Mutating a minibinder against a HEPN domain protein

The target was a HEPN domain protein from Methanomicrobiales.

Target sequence: MGDQSVITALLRKSHQRLDAARILCTEGHHEDAINRAYYAMYLAALALLHRKGVEIKSHAGLISAVGSLYVKTGELPPEHGRALNLIEELREEVDYTICREIMREEVVSIITKAMDFVMCAELICAEDYTNESPSSH

Starting minibinder sequence: MSREERRRRARRRYEKAAEKVMEKSDKVKKALDSGASNEEISKALNELEKAFRRLVREKKKEAAA

A model of the two together, with the target as the first chain:
């Protein structure tokens, strides 16, 4: 198990990125909003990996580790692993493609998926607080 | 009230919070589909985030029960 204070800090920073994504979206800064939404998911994924004692230095390695350690085990619904991968691919695409227009509907969908991912990660990490003491019978 | 009944009530509160997250998520989708303003979309997203935070709080309370 990883350090709970580190996990808490990562999830707090993840929420800060979600807040930024929402603000950027309302101001029409769609590419920046996608970037912030991805980094919210990235930080939550780091918390998930830290919970299992894993350190990852690359985006591809992080996505792969979430897949193997959480999606294949059934702890994380497959849709969240897909969302993490698809949103990273989009983030890369918008960095390299001048002509890609990002519609508001796409940005809001991405932010919602990021919120859902972060929520799921936070619930999984919260299970470490749910270790039941031996109960009286 | 028994310890077991306390845990069951905490579980029900957690489940209600999960239902609220689904409700607020649906409101975001409906706002998009209806062509709502950026202000209305931002409000719906904020409500969804608040529902999410409540869900986490209720999970932590259930764990402490």
């Amino acid at each position: 198990m990883g350090d709970q204070s580190v996990i808490t800090a990562l999830l707090r920073k993840s929420h800060q990125r979600l807040d930024a994504a929402r603000i950027l979206c309302t101001e029409g800064h769609h590419e920046d909003a996608i970037n912030r939404a991805y980094y919210a998911m990235y930080l939550a994924a780091l918390a998930l990996l830290h919970r299992k004692g894993v350190e990852i230095k690359s985006h591809a390695g992080l996505i792969s580790a979430v897949g193997s350690l959480y999606v294949k085990t059934g702890e994380l619904p497959p849709e969240h692993g897909r969302a993490l991968n698809l949103i990273e691919e989009l983030r890369e695409e918008v960095d390299y493609t001048i002509c890609r227009e990002i519609m508001r509907e796409e940005v809001v969908s991405i932010i919602t998926k990021a919120m859902d991912f972060v929520m799921c990660a936070e619930l999984i990490c919260a299970e470490d607080y749910t270790n039941e003491s031996p109960s009286s019978h | 009230m028994s310890r077991e009944e306390r845990r069951r009530r905490a579980r029900r509160r957690y489940e209600k919070a999960a239902e609220k997250v689904m409700e607020k998520s649906d409101k975001v989708k409906k706002a998009l589909d209806s062509g709502a303003s950026n202000e209305e979309i931002s409000k719906a997203l904020n409500e969804l985030e608040k529902a999410f935070r409540r869900l986490v709080r209720e999970k932590k309370k259930e764990a402490a029960a």

Every structure and binding effect described here was predicted by computation, not measured.

Step 1. V28S replaced a valine on the binder's first helix that only grazed target V108 and T112. The mutation was predicted to weaken binding, and the starting design remained the running best. The variant could not be placed reliably on the target; perhaps serine supported the helix or its nonpolar packing less well.

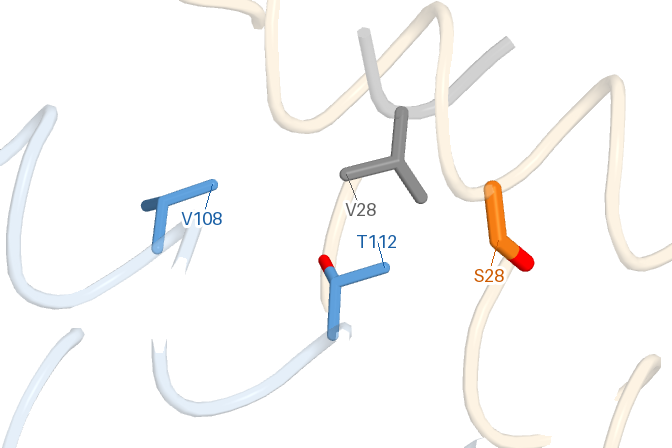
V28S beside target V108 and T112, with the old side chain in gray, the new one in orange and target residues in blue. Each close-up shows one of several predicted models, with close polar atoms joined by dashes; the text goes by what most predictions agree on, which may be fewer bonds.

Step 2. V28A/F52V shortened that same valine along with F52, which lay against target M119 from the binder's second helix. The pair badly underperformed in silico and was dropped. There was no dependable structure to inspect. Both mutations removed hydrophobic bulk, but their costs could not be separated.

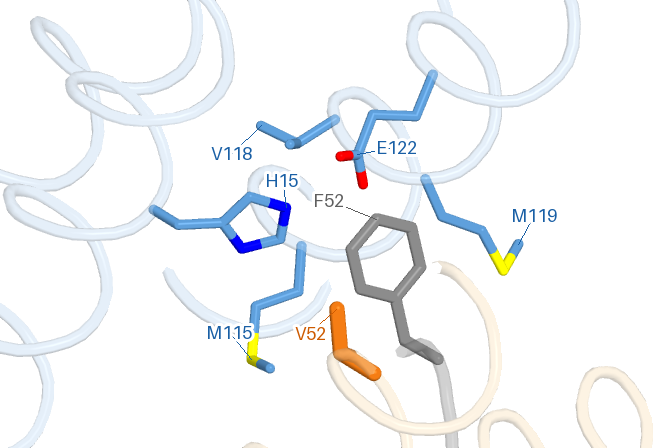
F52V among target H15, M115, V118, M119 and E122.

Step 3. I41L/F52Y changed an isoleucine that brushed target R104 and V108, and added a hydroxyl to the ring resting on target M119. The combination was predicted to be harmless but no improvement, and was not kept. L41 settled against target R104 and V108, while Y52 hydrogen-bonded to target H15 and packed against H15, L18 and M119. These fuller contacts did not explain the flat result.

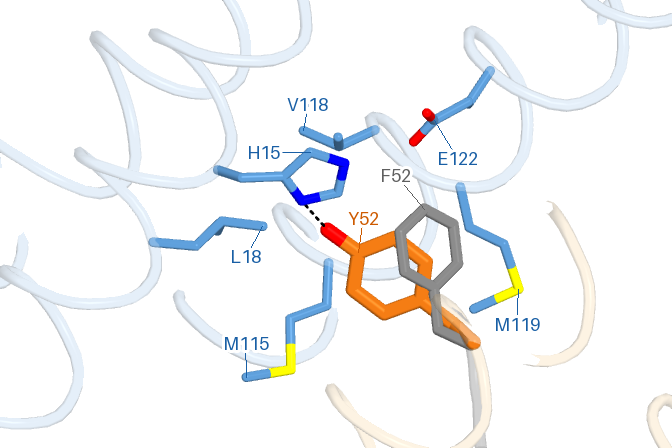
F52Y with target H15, L18, M115, V118, M119 and E122.

Step 4. I41S/A63F put serine at the light contact with target R104 and V108, and phenylalanine in place of an alanine that touched target T130. The modelled interface deteriorated, so neither was retained. The binder's placement became uncertain, and either the loss of nonpolar surface at 41 or the bulk at 63 could have been responsible.

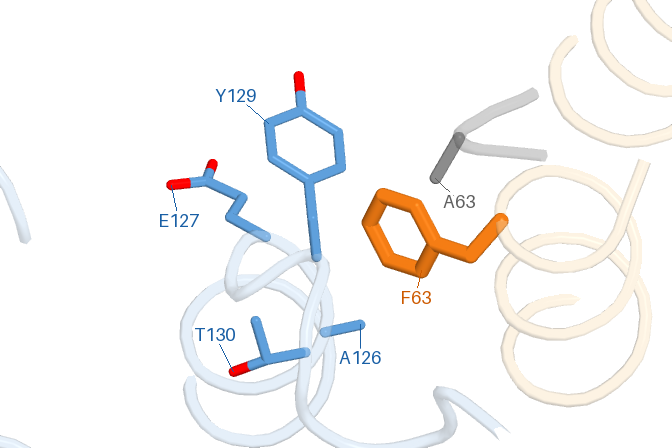
A63F near target A126, E127, Y129 and T130.

Step 5. S42E/N46P altered a serine lying against target T26 and an asparagine just within reach of target R22. This variant underperformed the running best in silico and was set aside. It gave no trustworthy binding geometry. Proline within a helix was a natural suspect, since it lacks the backbone NH needed for helical hydrogen bonding, though the glutamate may have contributed.

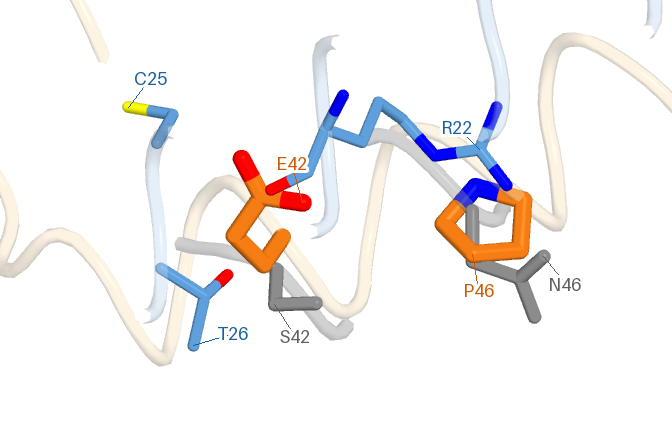
S42E/N46P opposite target R22, C25 and T26.

Step 6. N46L changed only the asparagine that skimmed target R22. It was predicted to boost binding greatly and became the running best. L46 now packed against that arginine, whose charged tip sits on a stalk of methylene groups. Leucine probably suited this nonpolar stretch, and its greater preference for helices may also have steadied the binder.

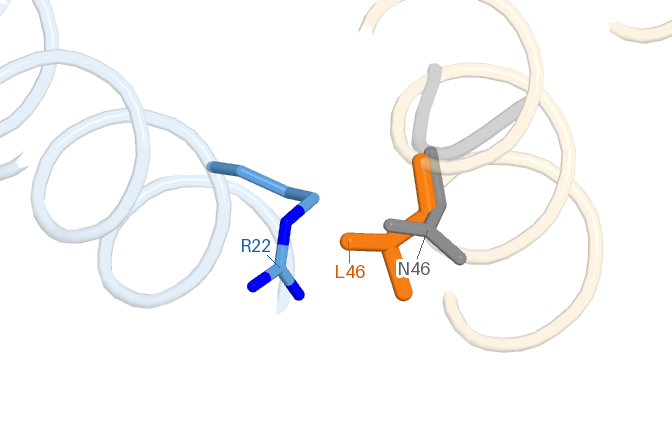
N46L next to target R22.

Step 7. N38Y replaced an asparagine at the start of the second helix that rested on target T26 and hydrogen-bonded to both the T26 backbone and target R104. The modelled interface deteriorated sharply, and N38 stayed. Tyrosine packed against target C25, T26 and R104 and hydrogen-bonded to H30, but lost the original hydrogen bonds. The compact amide apparently bridged this site in a way the long ring could not.

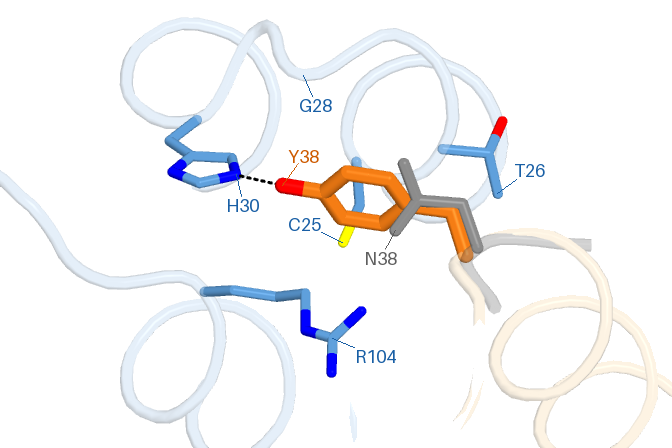
N38Y amid target C25, T26, G28, H30 and R104.

Step 8. E49R reversed the charge of a binder glutamate that sat close to the similarly negative target D19. The mutation was predicted to diminish binding greatly and was discarded. Arginine made only glancing contact with target H15, D19 and M115. An opposite charge was evidently not enough, possibly because the long side chain could not settle into a salt bridge.

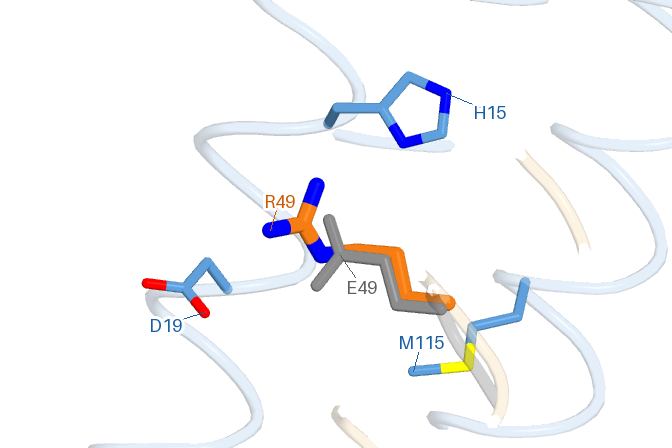
E49R facing target H15, D19 and M115.

Step 9. S42N enlarged a serine that, in the running best, hydrogen-bonded to target R22 and lay against R22 and T26. Predicted binding was essentially unchanged, and serine remained. Asparagine preserved the hydrogen bond and the T26 contact, though not the packing against R22, suggesting that another small, neutral polar residue could do much the same job.

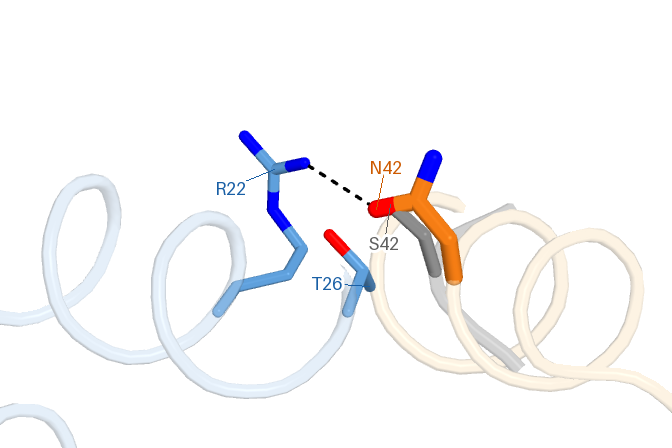
S42N alongside target R22 and T26.

Step 10. V56M lengthened a second-helix side chain that leaned on target E122. It underperformed by a wide margin in silico and was not adopted. Methionine touched target L123 as well as E122, so the contacts offered no clear explanation. Fitting a long, flexible chain where a compact one had sat may have been costly.

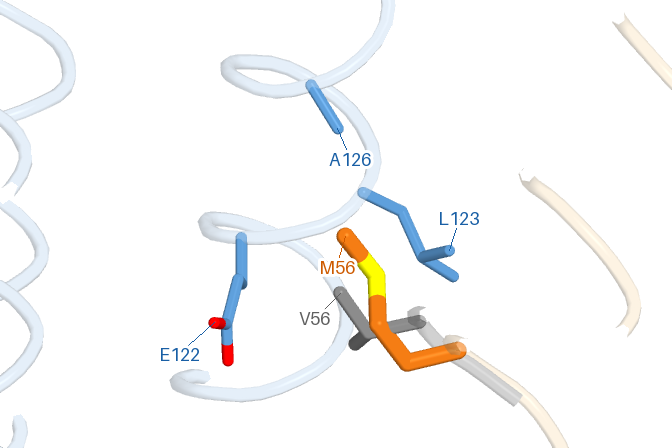
V56M near target E122, L123 and A126.

Step 11. L32V trimmed a first-helix leucine that rested on target E105 and V108. The change was predicted to be harmless, without enough benefit to displace the running best. Valine kept both partners, and binder I41 gained packing against target R104. This patch seemed to accept either size of aliphatic side chain.

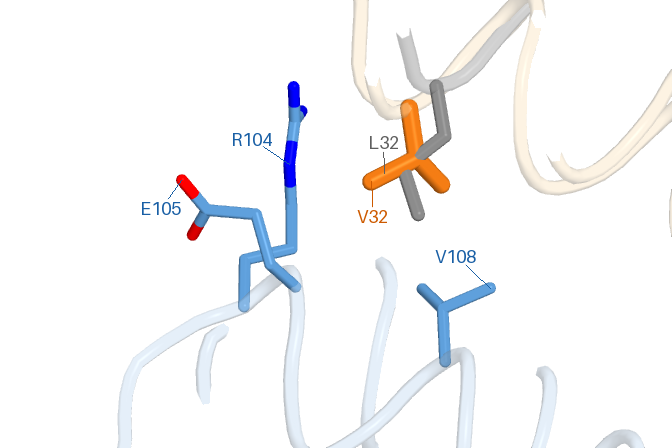
L32V with target R104, E105 and V108.

Step 12. S37Y/L45Q changed a loop serine at the fringe of target R104 and a leucine seated against target R22 and M115. The pair was predicted to be very harmful and was rejected. No reliable arrangement of the complex emerged. A polar amide in the leucine's largely nonpolar seat was a plausible cause, but the tyrosine's share was unknown.

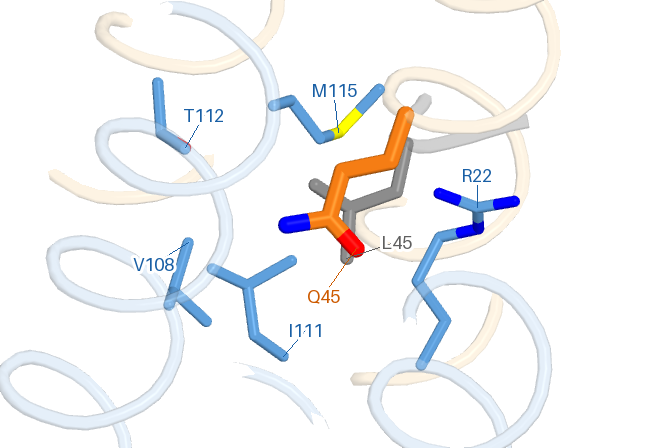
L45Q among target R22, V108, I111, T112 and M115.

Step 13. I41E/S42E placed glutamates where isoleucine packed against target V108 and where serine touched target T26 and hydrogen-bonded to R22. Together they were predicted to weaken binding severely, and the running best stood. The binder's position could not be established. Despite the nearby target arginines, partly burying adjacent acids may have cost too much, although neither was tested alone.

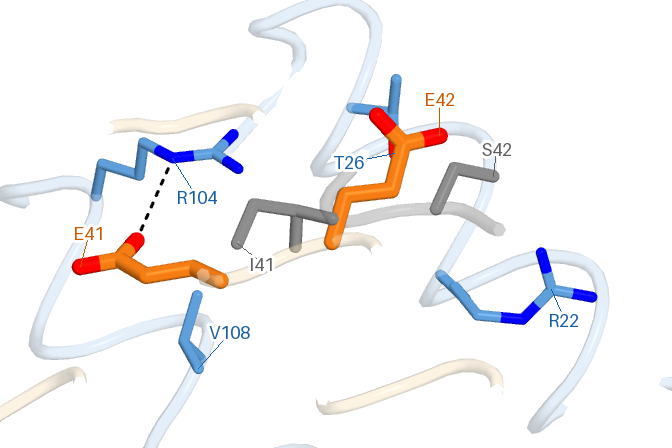
I41E/S42E opposite target R22, T26, R104 and V108.

Step 14. E49H put histidine in place of the glutamate near the negative charge of target D19. The modelled interface improved greatly, and the mutation joined N46L in the running best. H49 hydrogen-bonded to target H15 and D19 and packed against H15, L18 and M115. Elsewhere, binder S42 gained a hydrogen bond to target T26, and binder L45 reached target V108. Since arginine had also removed the charge repulsion, the benefit probably depended on a compact ring that fitted both polar and nonpolar neighbors.

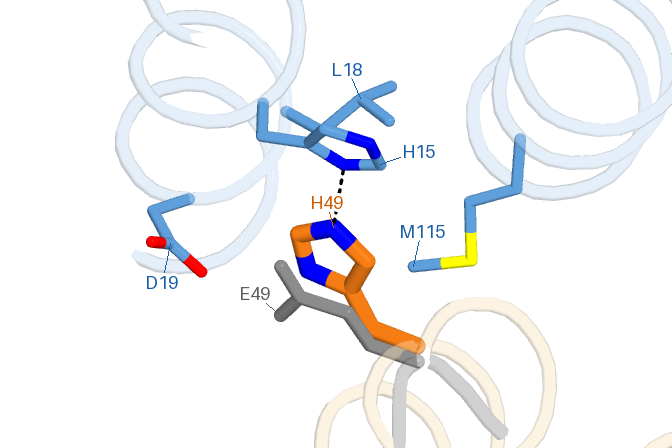
E49H beside target H15, L18, D19 and M115.

Step 15. L45W introduced an indole where leucine nestled among target R22, V108, I111 and M115. This was predicted to diminish binding substantially, so leucine was retained. Tryptophan kept those partners, reached target C25 and hydrogen-bonded to T112, while binder N38 and F52 picked up new packing. However, binder N38 lost its hydrogen bond to the target T26 backbone, binder L32 left target E105, and binder F52 left target M115. The large ring seemingly shifted the binder out of a better overall fit.

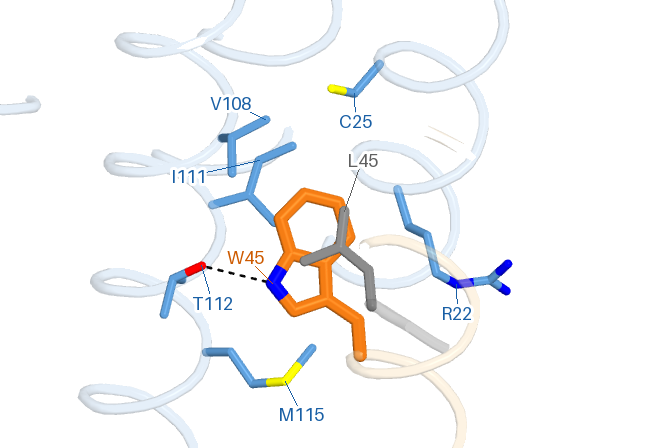
L45W surrounded by target R22, C25, V108, I111, T112 and M115.

Step 16. F52S/A63N removed a ring that now lay against target M115, D116 and M119, and replaced the alanine touching target T130. The pair outperformed the running best in silico, and both were carried forward. S52 still contacted target M119, which binder V21 now also reached, and N63 hydrogen-bonded to the backbone of target A126. The gain could have come from repacking around M119, from anchoring the helix end, or from both.

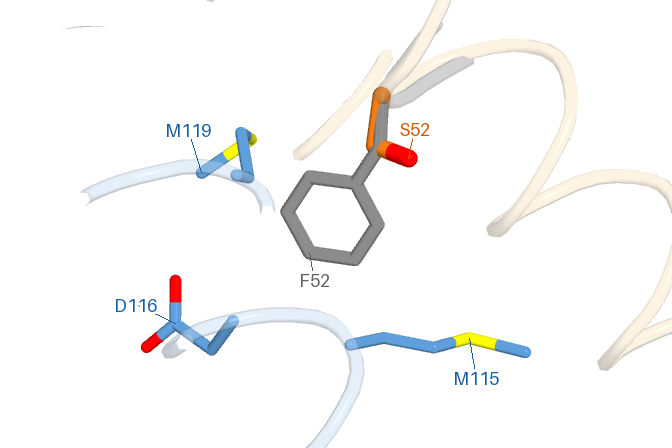
F52S near target M115, D116 and M119.

The best design overall carried N46L/E49H/F52S/A63N. It far outperformed the starting design in silico, and its interface was predicted with confidence.

Final sequence: MSREERRRRARRRYEKAAEKVMEKSDKVKKALDSGASNEEISKALLELHKASRRLVREKKKENAA

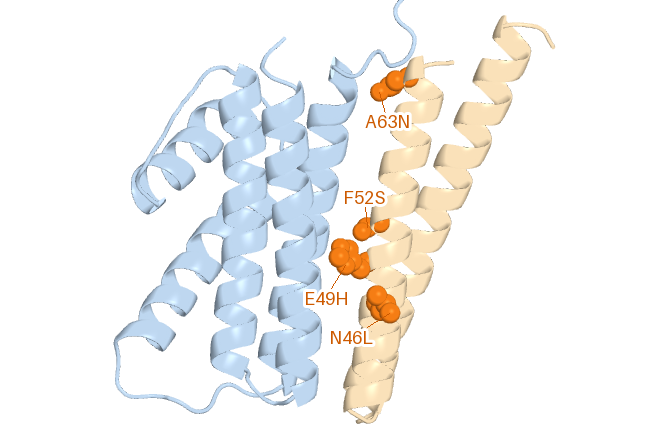
The whole final complex, with the target in pale blue, the binder in pale orange and the side chains that differ from the start as orange spheres.

The predictions favored an interface carried mainly by the binder's second helix. The clearest preferences were leucine at 46 against target R22, and histidine at 49 hydrogen-bonding to target H15 and D19. Around these, they favored asparagine at 38 bridging target T26 and R104, a small neutral polar residue at 42, leucine at 45 against target R22 and M115, and compact valine at 56 by target E122. Aliphatic residues suited binder positions 32 and 41 near target V108, while serine at 52 and asparagine at 63 were supported only as a pair.

The models argued against serine at binder position 28 and against oversized replacements, namely tyrosine at 38, tryptophan at 45, arginine at 49 and methionine at 56, even where these added contacts. Polar residues at 41 or 45, glutamate at 42 and proline at 46 also looked worth avoiding, though that evidence came only from paired mutations.